# Substitutions in a minibinder against an archaeal nucleotidyl transferase domain

The target is a polymerase nucleotidyl transferase domain-containing protein from Archaea.

Target sequence: METGKDVELLRQRLRSLQESCVKAILLFGSKARGESGERSDVDLLVLHEGCEVEDTVLRRRHLYNLLREAIGEESEELTVVDMELKRFLKPREITSLLLNIYWDAVVVYDLTGSVEGFLKGVRDKILKSGLKRVRDGKAYYWVLPEPLKEVKIL

Starting binder sequence: MSEEEKQLIKYVKNTMKKDKSIVKAIIKKEAEGEYDIYLYDKNGKLKKALLVYFEENGKGVVFRSLD

Predicted complex (target, then binder):
């Protein structure tokens, strides 16, 4: 299955999403990279602002149920992570997961209209920074260009 | 020892074969599936650092915060 078909189906299913605190949804992982077969997980990052449910576990459970209903009961496994939009745009630290999301993600829902532009900017800075990604199996290794110095991509 | 840790140890061993100046490695787990690798020379100078992410397969709801 081609990545474009997966992305278009997700965009179609998510158009009618009714949850005002959900500002954007990003596809990441193997489906975003076009490396998956039909049995691969659907990995979604929900960017939110002002959700009533502040408890992290309860909020994620709610978001999971919301997205599962919108996307449907298909055979694919669904993984949902969530993050405040402001922390995605200005993270306290850039973890290996966040770095992979910045590099791979495809926007499938966006009420802000600005996440695509943000990702393009970060990717340009990653390229200019000297960070290099190497894959080996399930592992993605990001080699730091200078071990003792901070790399600034935001 | 987990399969992820076995893979990282293999990576370190191969790296040390290619670069004999590297004599010590630290593998630090930061979160599930997320690791840092630090490689040092004989004088304790940090020669290489990596951020490593392992993708999870076949999982449903993931209870992690990126905040």
């Amino acid at each position: 299955m081609e990545t474009g078909k997966d992305v278009e189906l997700l965009r179609q299913r998510l158009r009618s999403l009714q949850e005002s605190c959900v500002k954007a949804i990003l596809l990441f992982g193997s489906k975003a990279r076009g490396e998956s077969g039909e049995r691969s997980d659907v990995d979604l990052l929900v960017l939110h602002e002002g959700c009533e449910v502040e408890d992290t576990v309860l909020r994620r459970r709610h978001l999971y149920n919301l997205l599962r209903e919108a996307i449907g009961e298909e055979s694919e496994e669904l993984t949902v992570v969530d993050m405040e939009l402001k922390r995605f745009l200005k993270p306290r630290e850039i973890t290996s997961l966040l770095l992979n999301i910045y590099w791979d993600a495809v926007v499938v829902y966006d009420l802000t209209g600005s996440v695509e532009g943000f990702l393009k900017g970060v990717r340009d800075k990653i390229l200019k920074s000297g960070l290099k990604r190497v894959r080996d199996g399930k592992a993605y290794y990001w080699v730091l260009p200078e071990p003792l110095k901070e790399v600034k991509i935001l | 020892m987990s399969e992820e840790e076995k893979q990282l140890i293999k990576y370190v061993k191969n790296t040390m074969k290619k670069d004999k100046s590297i004599v010590k490695a630290i593998i630090k787990k930061e979160a599930e599936g997320e690791y840092d690798i630090y490689l040092y020379d004989k004088n304790g100078k940090l020669k290489k650092a990596l951020l490593v992410y392992f993708e999870e397969n076949g999982k449903g709801v993931v209870f992690r915060s990126l905040d």

All structures and effects on binding described here are computed predictions, not laboratory measurements.

## K59Y

K59Y, in the binder's second helix, likely makes a poorer binder than the starting design, which remains the parent. Lys59 hydrogen-bonds through its backbone to the target's Thr79. Tyrosine could do the same, and the mutant cannot be placed reliably on the target, so the cause is unclear.

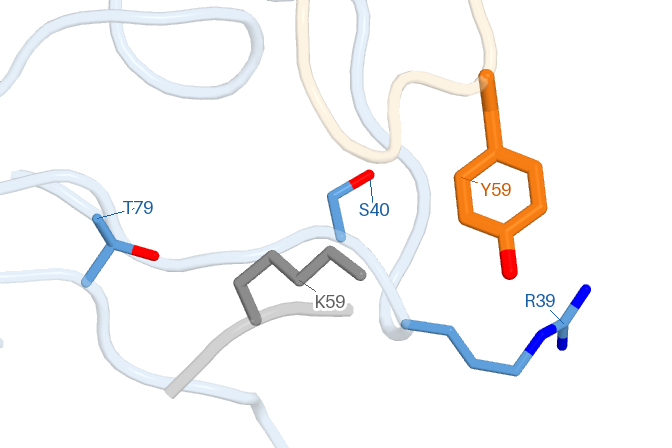
K59Y overlaid on the parent's pose near Arg39, Ser40 and Thr79, with the old side chain gray, the new one orange and target residues blue. Only one of the repeated predictions is pictured each time, with dashes for its possible hydrogen bonds; the discussion ignores those that don't recur across predictions.

## E55W

The E55W mutant is predicted to bind less tightly than the parent and is set aside. Glu55, in the second helix, forms a salt bridge with the target's Arg33, hydrogen-bonds to the Ser30 backbone and rests against Gly29 and Tyr140. The mutant's placement is uncertain, but losing the negative charge that pairs with Arg33 is a plausible cost.

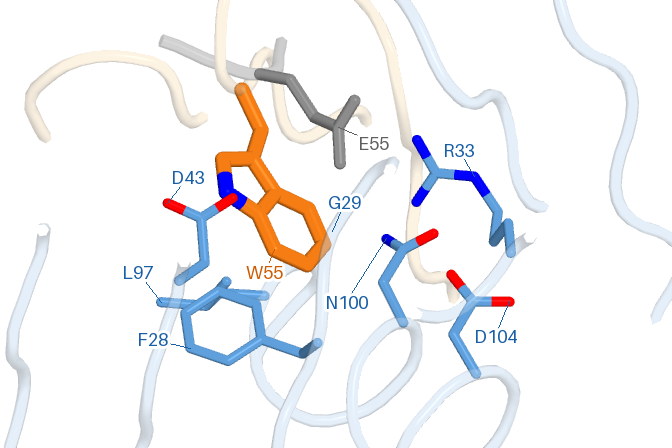
E55W overlaid on the parent's pose, near target Gly29, Arg33 and Asp43.

## L50I

Set against the parent, L50I is a stronger binder in the predictions and becomes the new parent. Both side chains lie against the target's Tyr141 and Val143 from the binder's third strand, while elsewhere binder Asp67 gains a salt bridge to target Arg59. Isoleucine favors strands more than leucine does, which may steady a segment that pairs with the target's backbone.

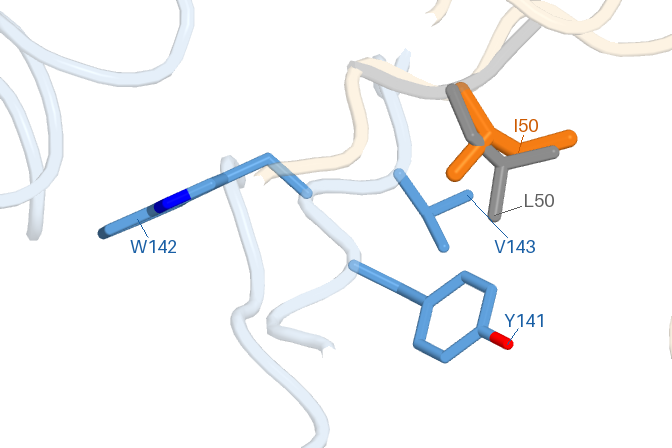
L50I beside target Tyr141, Trp142 and Val143.

## V52N and E55N

Together, V52N and E55N likely make a far poorer binder, and neither is kept. In the parent's third strand, Val52 contacts the target's Tyr141, while binder Glu55 pairs with target Arg33. The asparagines remove both a hydrophobic side chain and a charge. No reliable complex emerges, and the two effects cannot be separated.

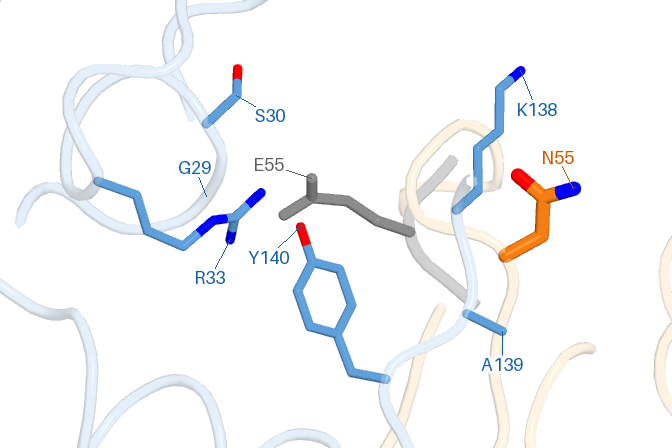
E55N overlaid on the parent's pose, near target Gly29, Arg33 and Lys138.

## E55R

E55R is expected to bind much less tightly than the parent and is dropped. Although the mutant has no dependable bound structure, the charge reversal suggests a reason: a positive side chain replaces the partner of the target's Arg33, potentially turning attraction into repulsion.

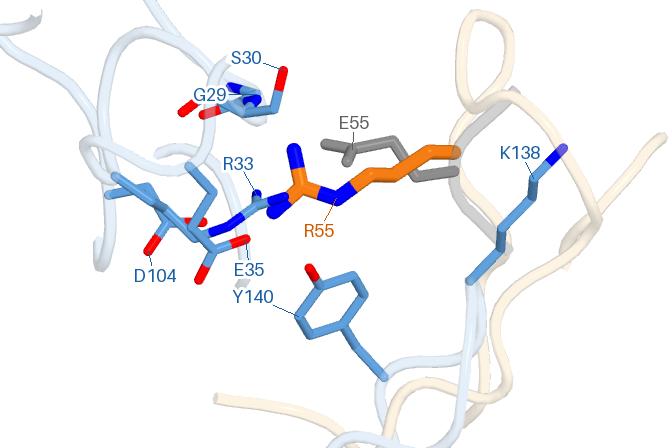
E55R overlaid on the parent's pose, near target Arg33, Glu35 and Asp104.

## V52W

Compared with the parent, V52W is modelled as a much weaker binder and is discarded. Val52 touches the target's Tyr141 and makes a backbone hydrogen bond to Ser96. A bulky indole may not fit where the chains approach so closely, though the mutant's contacts are too uncertain to confirm this.

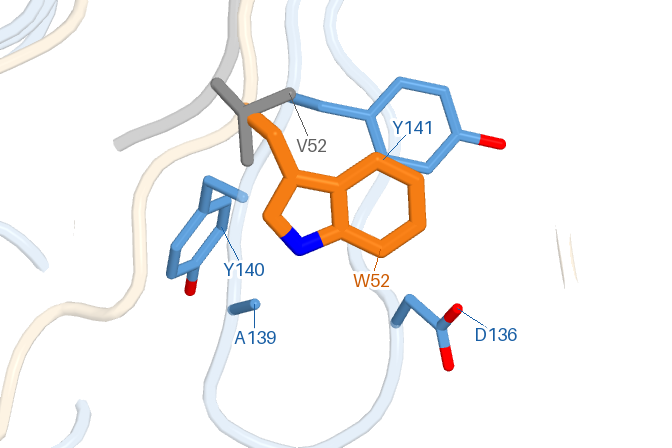
V52W beside target Asp136, Ala139, Tyr140 and Tyr141.

## E55L

E55L likely gives a far poorer binder, so the parent stays. Leucine is roughly the size of glutamate but cannot form a salt bridge with the target's Arg33, and the mutant finds no convincing position. This suggests that the site needs the carboxylate more than a particular volume.

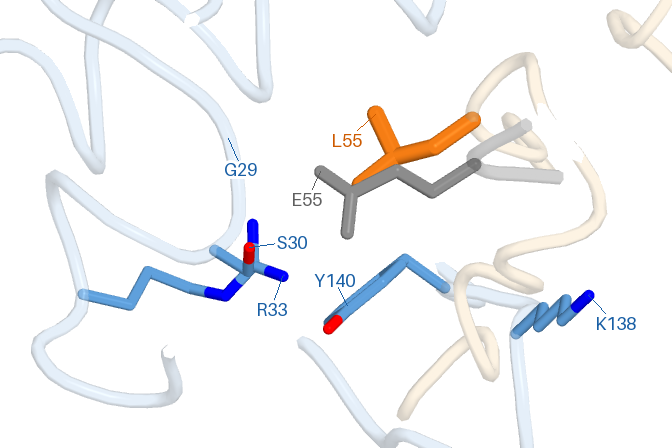
E55L overlaid on the parent's pose, near target Gly29, Arg33 and Tyr140.

## Q7W and Y53Q

The mutant carrying Q7W and Y53Q is predicted to bind far less tightly and is not retained. Gln7, in the first helix, hydrogen-bonds to the target's Tyr141 and the Asp136 backbone. Tyr53, in the third strand, nestles against target Ser96, Leu97 and Asn100. Losing either the amide or the tyrosine ring could be responsible, and the mutant's placement is unresolved.

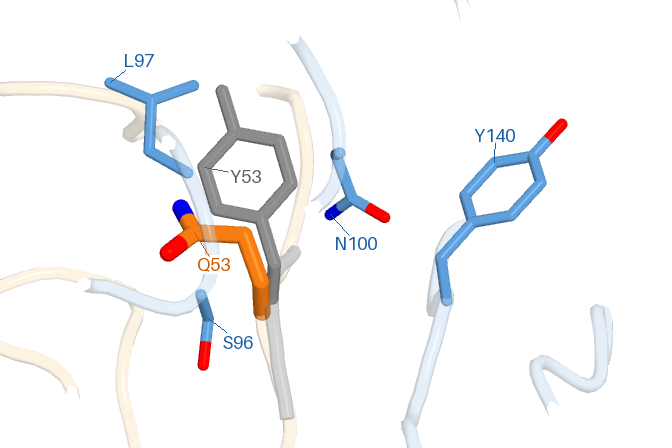
Y53Q beside target Ser96, Leu97, Asn100 and Tyr140.

## I50V

Against the parent, I50V is a stronger predicted binder and is carried forward. Valine keeps the strand preference and the contacts with target Tyr141 and Val143, but the binder shifts. Its Lys48, Lys59 and Phe63 now meet target Val143, Asp43 and Arg61, respectively, while its Leu8, Ala49 and Glu55 leave Tyr141, Pro147 and Gly29. The benefit may come from this reseating.

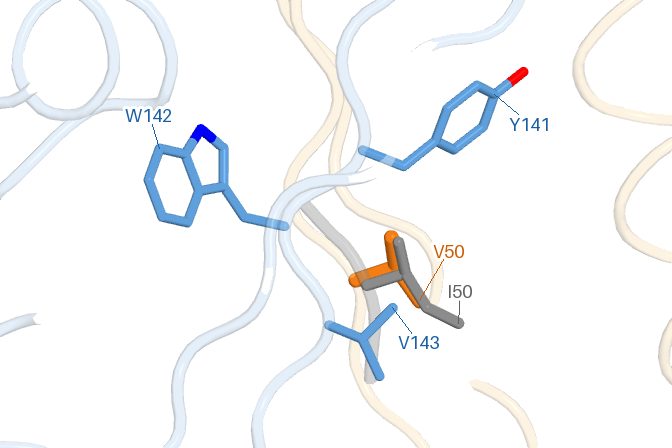
I50V beside target Tyr141, Trp142 and Val143.

## R64Y

R64Y, in the second helix, likely yields a poorer binder and is left behind. Arg64 lies against the target's Glu77 and forms a salt bridge with it, whereas tyrosine finds no lasting partner. Binder Glu55 and Phe63 also lose touch with target Tyr140 and Arg61. The missing charge pair probably contributes.

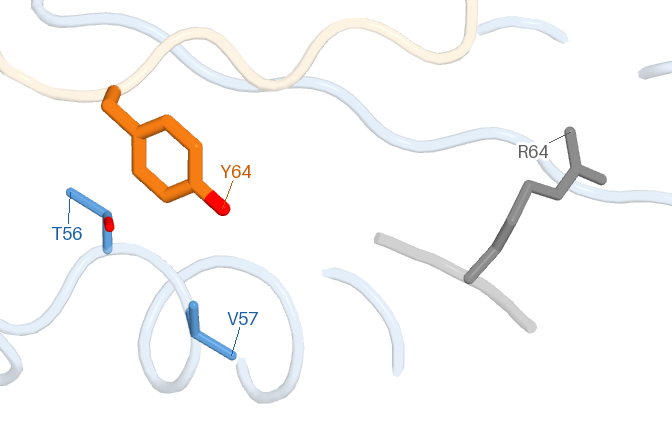
R64Y near target Thr56 and Val57, with the parent overlaid on the mutant's pose.

## V52I

V52I is computed to bind much less tightly than the parent, so valine stays. Isoleucine adds just one methylene group beside the target's Tyr141, yet the complex is no longer well defined. Taken with the tryptophan result, this suggests very little spare room at position 52.

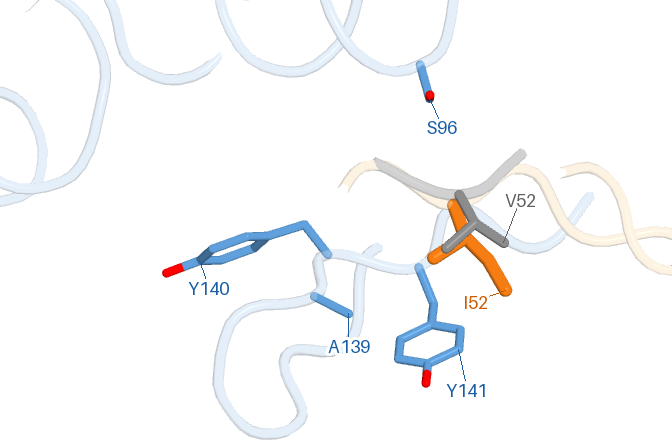
V52I beside target Ser96, Ala139, Tyr140 and Tyr141.

## N57S

Relative to the parent, N57S is expected to be a stronger binder and takes its place. Neither residue at this second-helix position makes a persistent target contact, so any effect is probably indirect. Binder Leu66 gains contact with target Met83, and binder Glu55 no longer sits near the like-charged target Asp43. However, binder Lys48 and Val62 lose contact with target Val143 and Thr79.

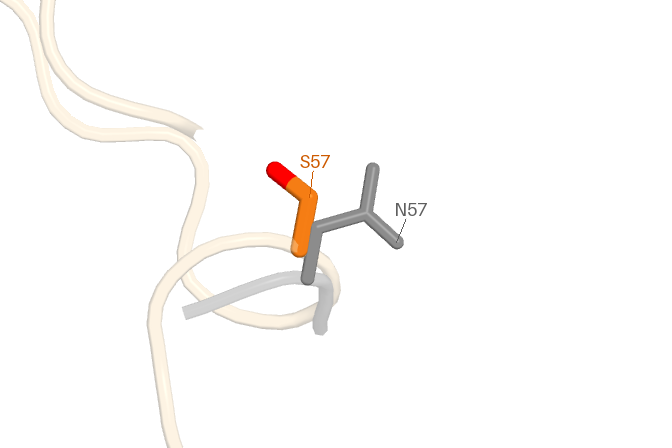
N57S, with no target residue near enough to draw.

## V61N and F63Y

V61N and F63Y, both in the second helix, likely make a better binder, and the double mutant becomes the parent. Position 61 only grazes the target before and after. Phe63 sits among the target's hydrophobic Leu45, Val81, Met83 and Leu97; Tyr63 instead lies against Thr56, Arg60 and Asp82, hydrogen-bonding to the last. Binder Val62, Glu55 and Lys59 gain contacts with target Val81, Gly29 and Phe28. The added hydroxyl suits its more polar surroundings, but neither substitution can take sole credit.

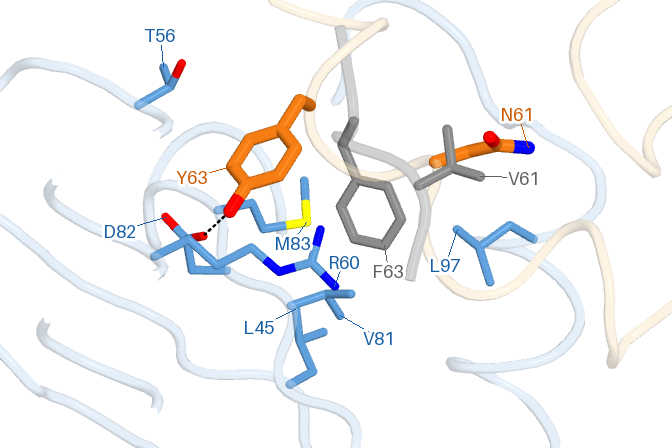
F63Y and V61N amid target Leu45, Thr56, Arg60, Val81, Asp82, Met83 and Leu97.

## I9K

I9K is predicted to bind about as tightly as the parent and is not adopted. Neither side chain at this first-helix position engages the target consistently, which may explain why a charge is tolerated. Binder Tyr63 loses its packing and hydrogen bond with target Asp82 at no evident cost.

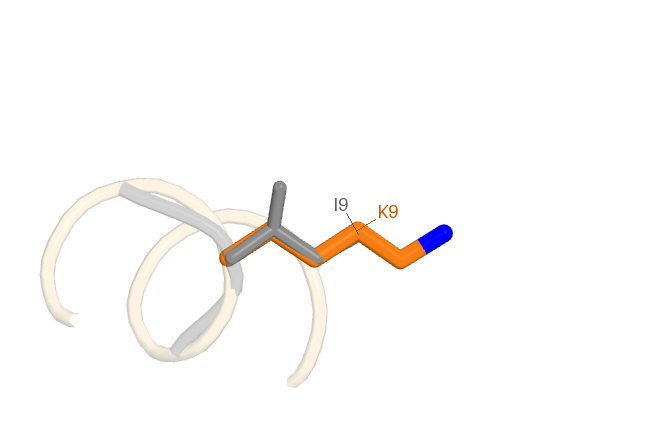
I9K, with no target residue near enough to draw.

## V50Y

Set beside the parent, V50Y is modelled as an equivalent binder, and valine is retained. Tyrosine still covers the target's Tyr141 and Val143. Among other changes, a salt bridge forms between binder Lys48 and target Glu146, while one between binder Glu56 and target Lys138 disappears. Tyrosine is also comfortable in strands, so conformation may matter more here than size.

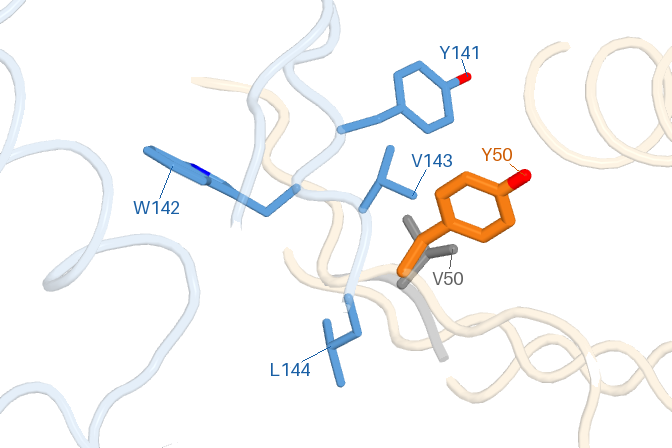
V50Y beside target Tyr141, Trp142, Val143 and Leu144.

## Y63L

Y63L likely leaves binding on par with the parent, which is unchanged. Leucine only brushes the target's Arg60 and Asp82, giving up tyrosine's closer packing and hydrogen bond. Those interactions therefore appear dispensable, a caution against crediting them for the earlier double mutant's gain.

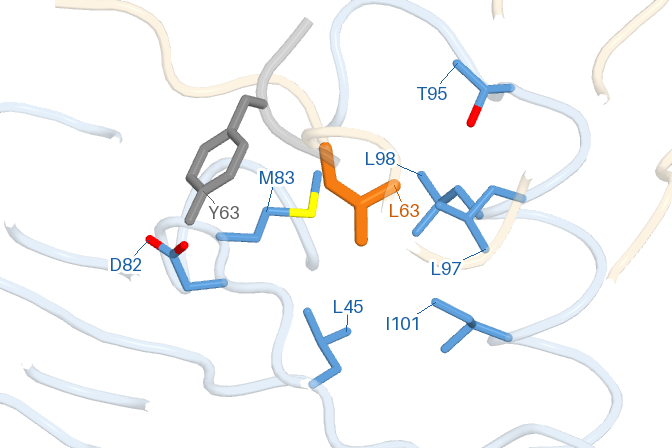
Y63L near target Leu45, Asp82, Met83 and Leu97.

## Y11L

Y11L, in the first helix, is expected to bind less tightly and is dropped. Leucine still reaches the target's Tyr141, but binder Gln7 and Val52 lose their hydrogen bonds to target Tyr141 and Ser96, and binder Val50 parts from Val143. Binder Lys59 does gain a hydrogen bond to target Thr79. The broader tyrosine ring may help hold neighboring contacts in place.

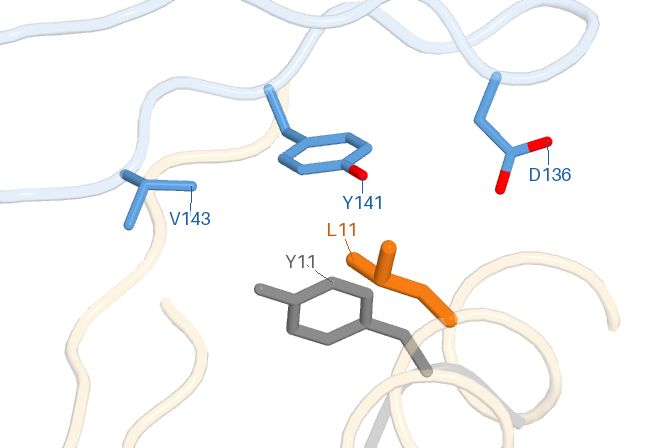
Y11L beside target Asp136, Tyr141 and Val143.

## E34Q

In the predictions, E34Q is equivalent to the parent, which is kept. From the second strand, Glu34 hydrogen-bonds to the target's Ser96 side chain and the backbones of Ser96 and Leu97. Glutamine retains only the packing against Leu97. New contacts from binder Tyr53 and Glu55 to target Tyr140 may compensate.

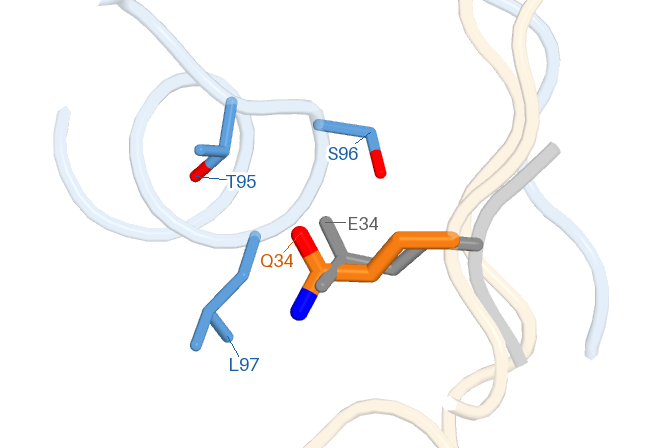
E34Q beside target Thr95, Ser96 and Leu97.

## What the predictions favor

The best design overall carries L50V, N57S, V61N and F63Y. It is predicted to bind far better than the starting design, with a confidently modelled interface.

Final binder sequence: MSEEEKQLIKYVKNTMKKDKSIVKAIIKKEAEGEYDIYLYDKNGKLKKAVLVYFEESGKGNVYRSLD

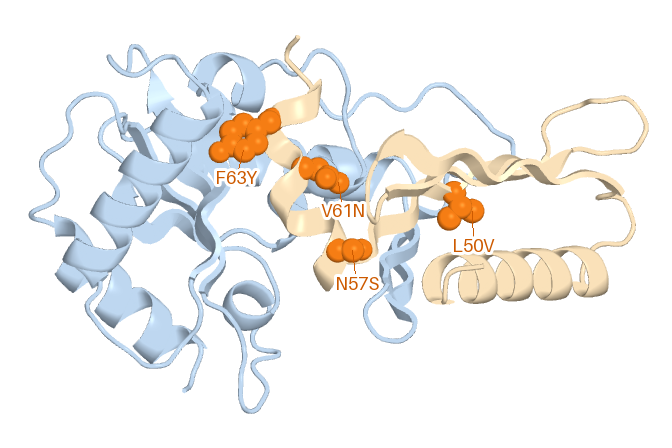
The final complex, with the target pale blue, the binder pale orange and side chains that differ from the start as orange spheres.

The predictions favor a binder whose third strand pairs, through the backbones of Ala49, Leu51 and Tyr53, with the target's Leu144, Trp142 and Tyr140. Around target Tyr141, they prefer valine at binder position 52, tyrosine at 11, and a strand-favoring residue such as valine or tyrosine at 50. Binder Gln7 and Tyr53 are worth preserving, although they are only tested together.

In the second helix, the preference is for glutamate at 55, facing target Arg33, and lysine at 59, which ends up paired with target Asp41 and Asp43. Serine is favored at 57 and arginine at 64, and binder Val62 covers the target's Leu45, Val81 and Met83. Binder Asn61 and Tyr63 help as a pair, while positions 9, 34 and 63 each tolerate an alternative.

The changes to avoid are enlarging Val52, removing or reversing the charge at 55, replacing Lys59 or Arg64 with tyrosine, and trading Tyr11 for leucine.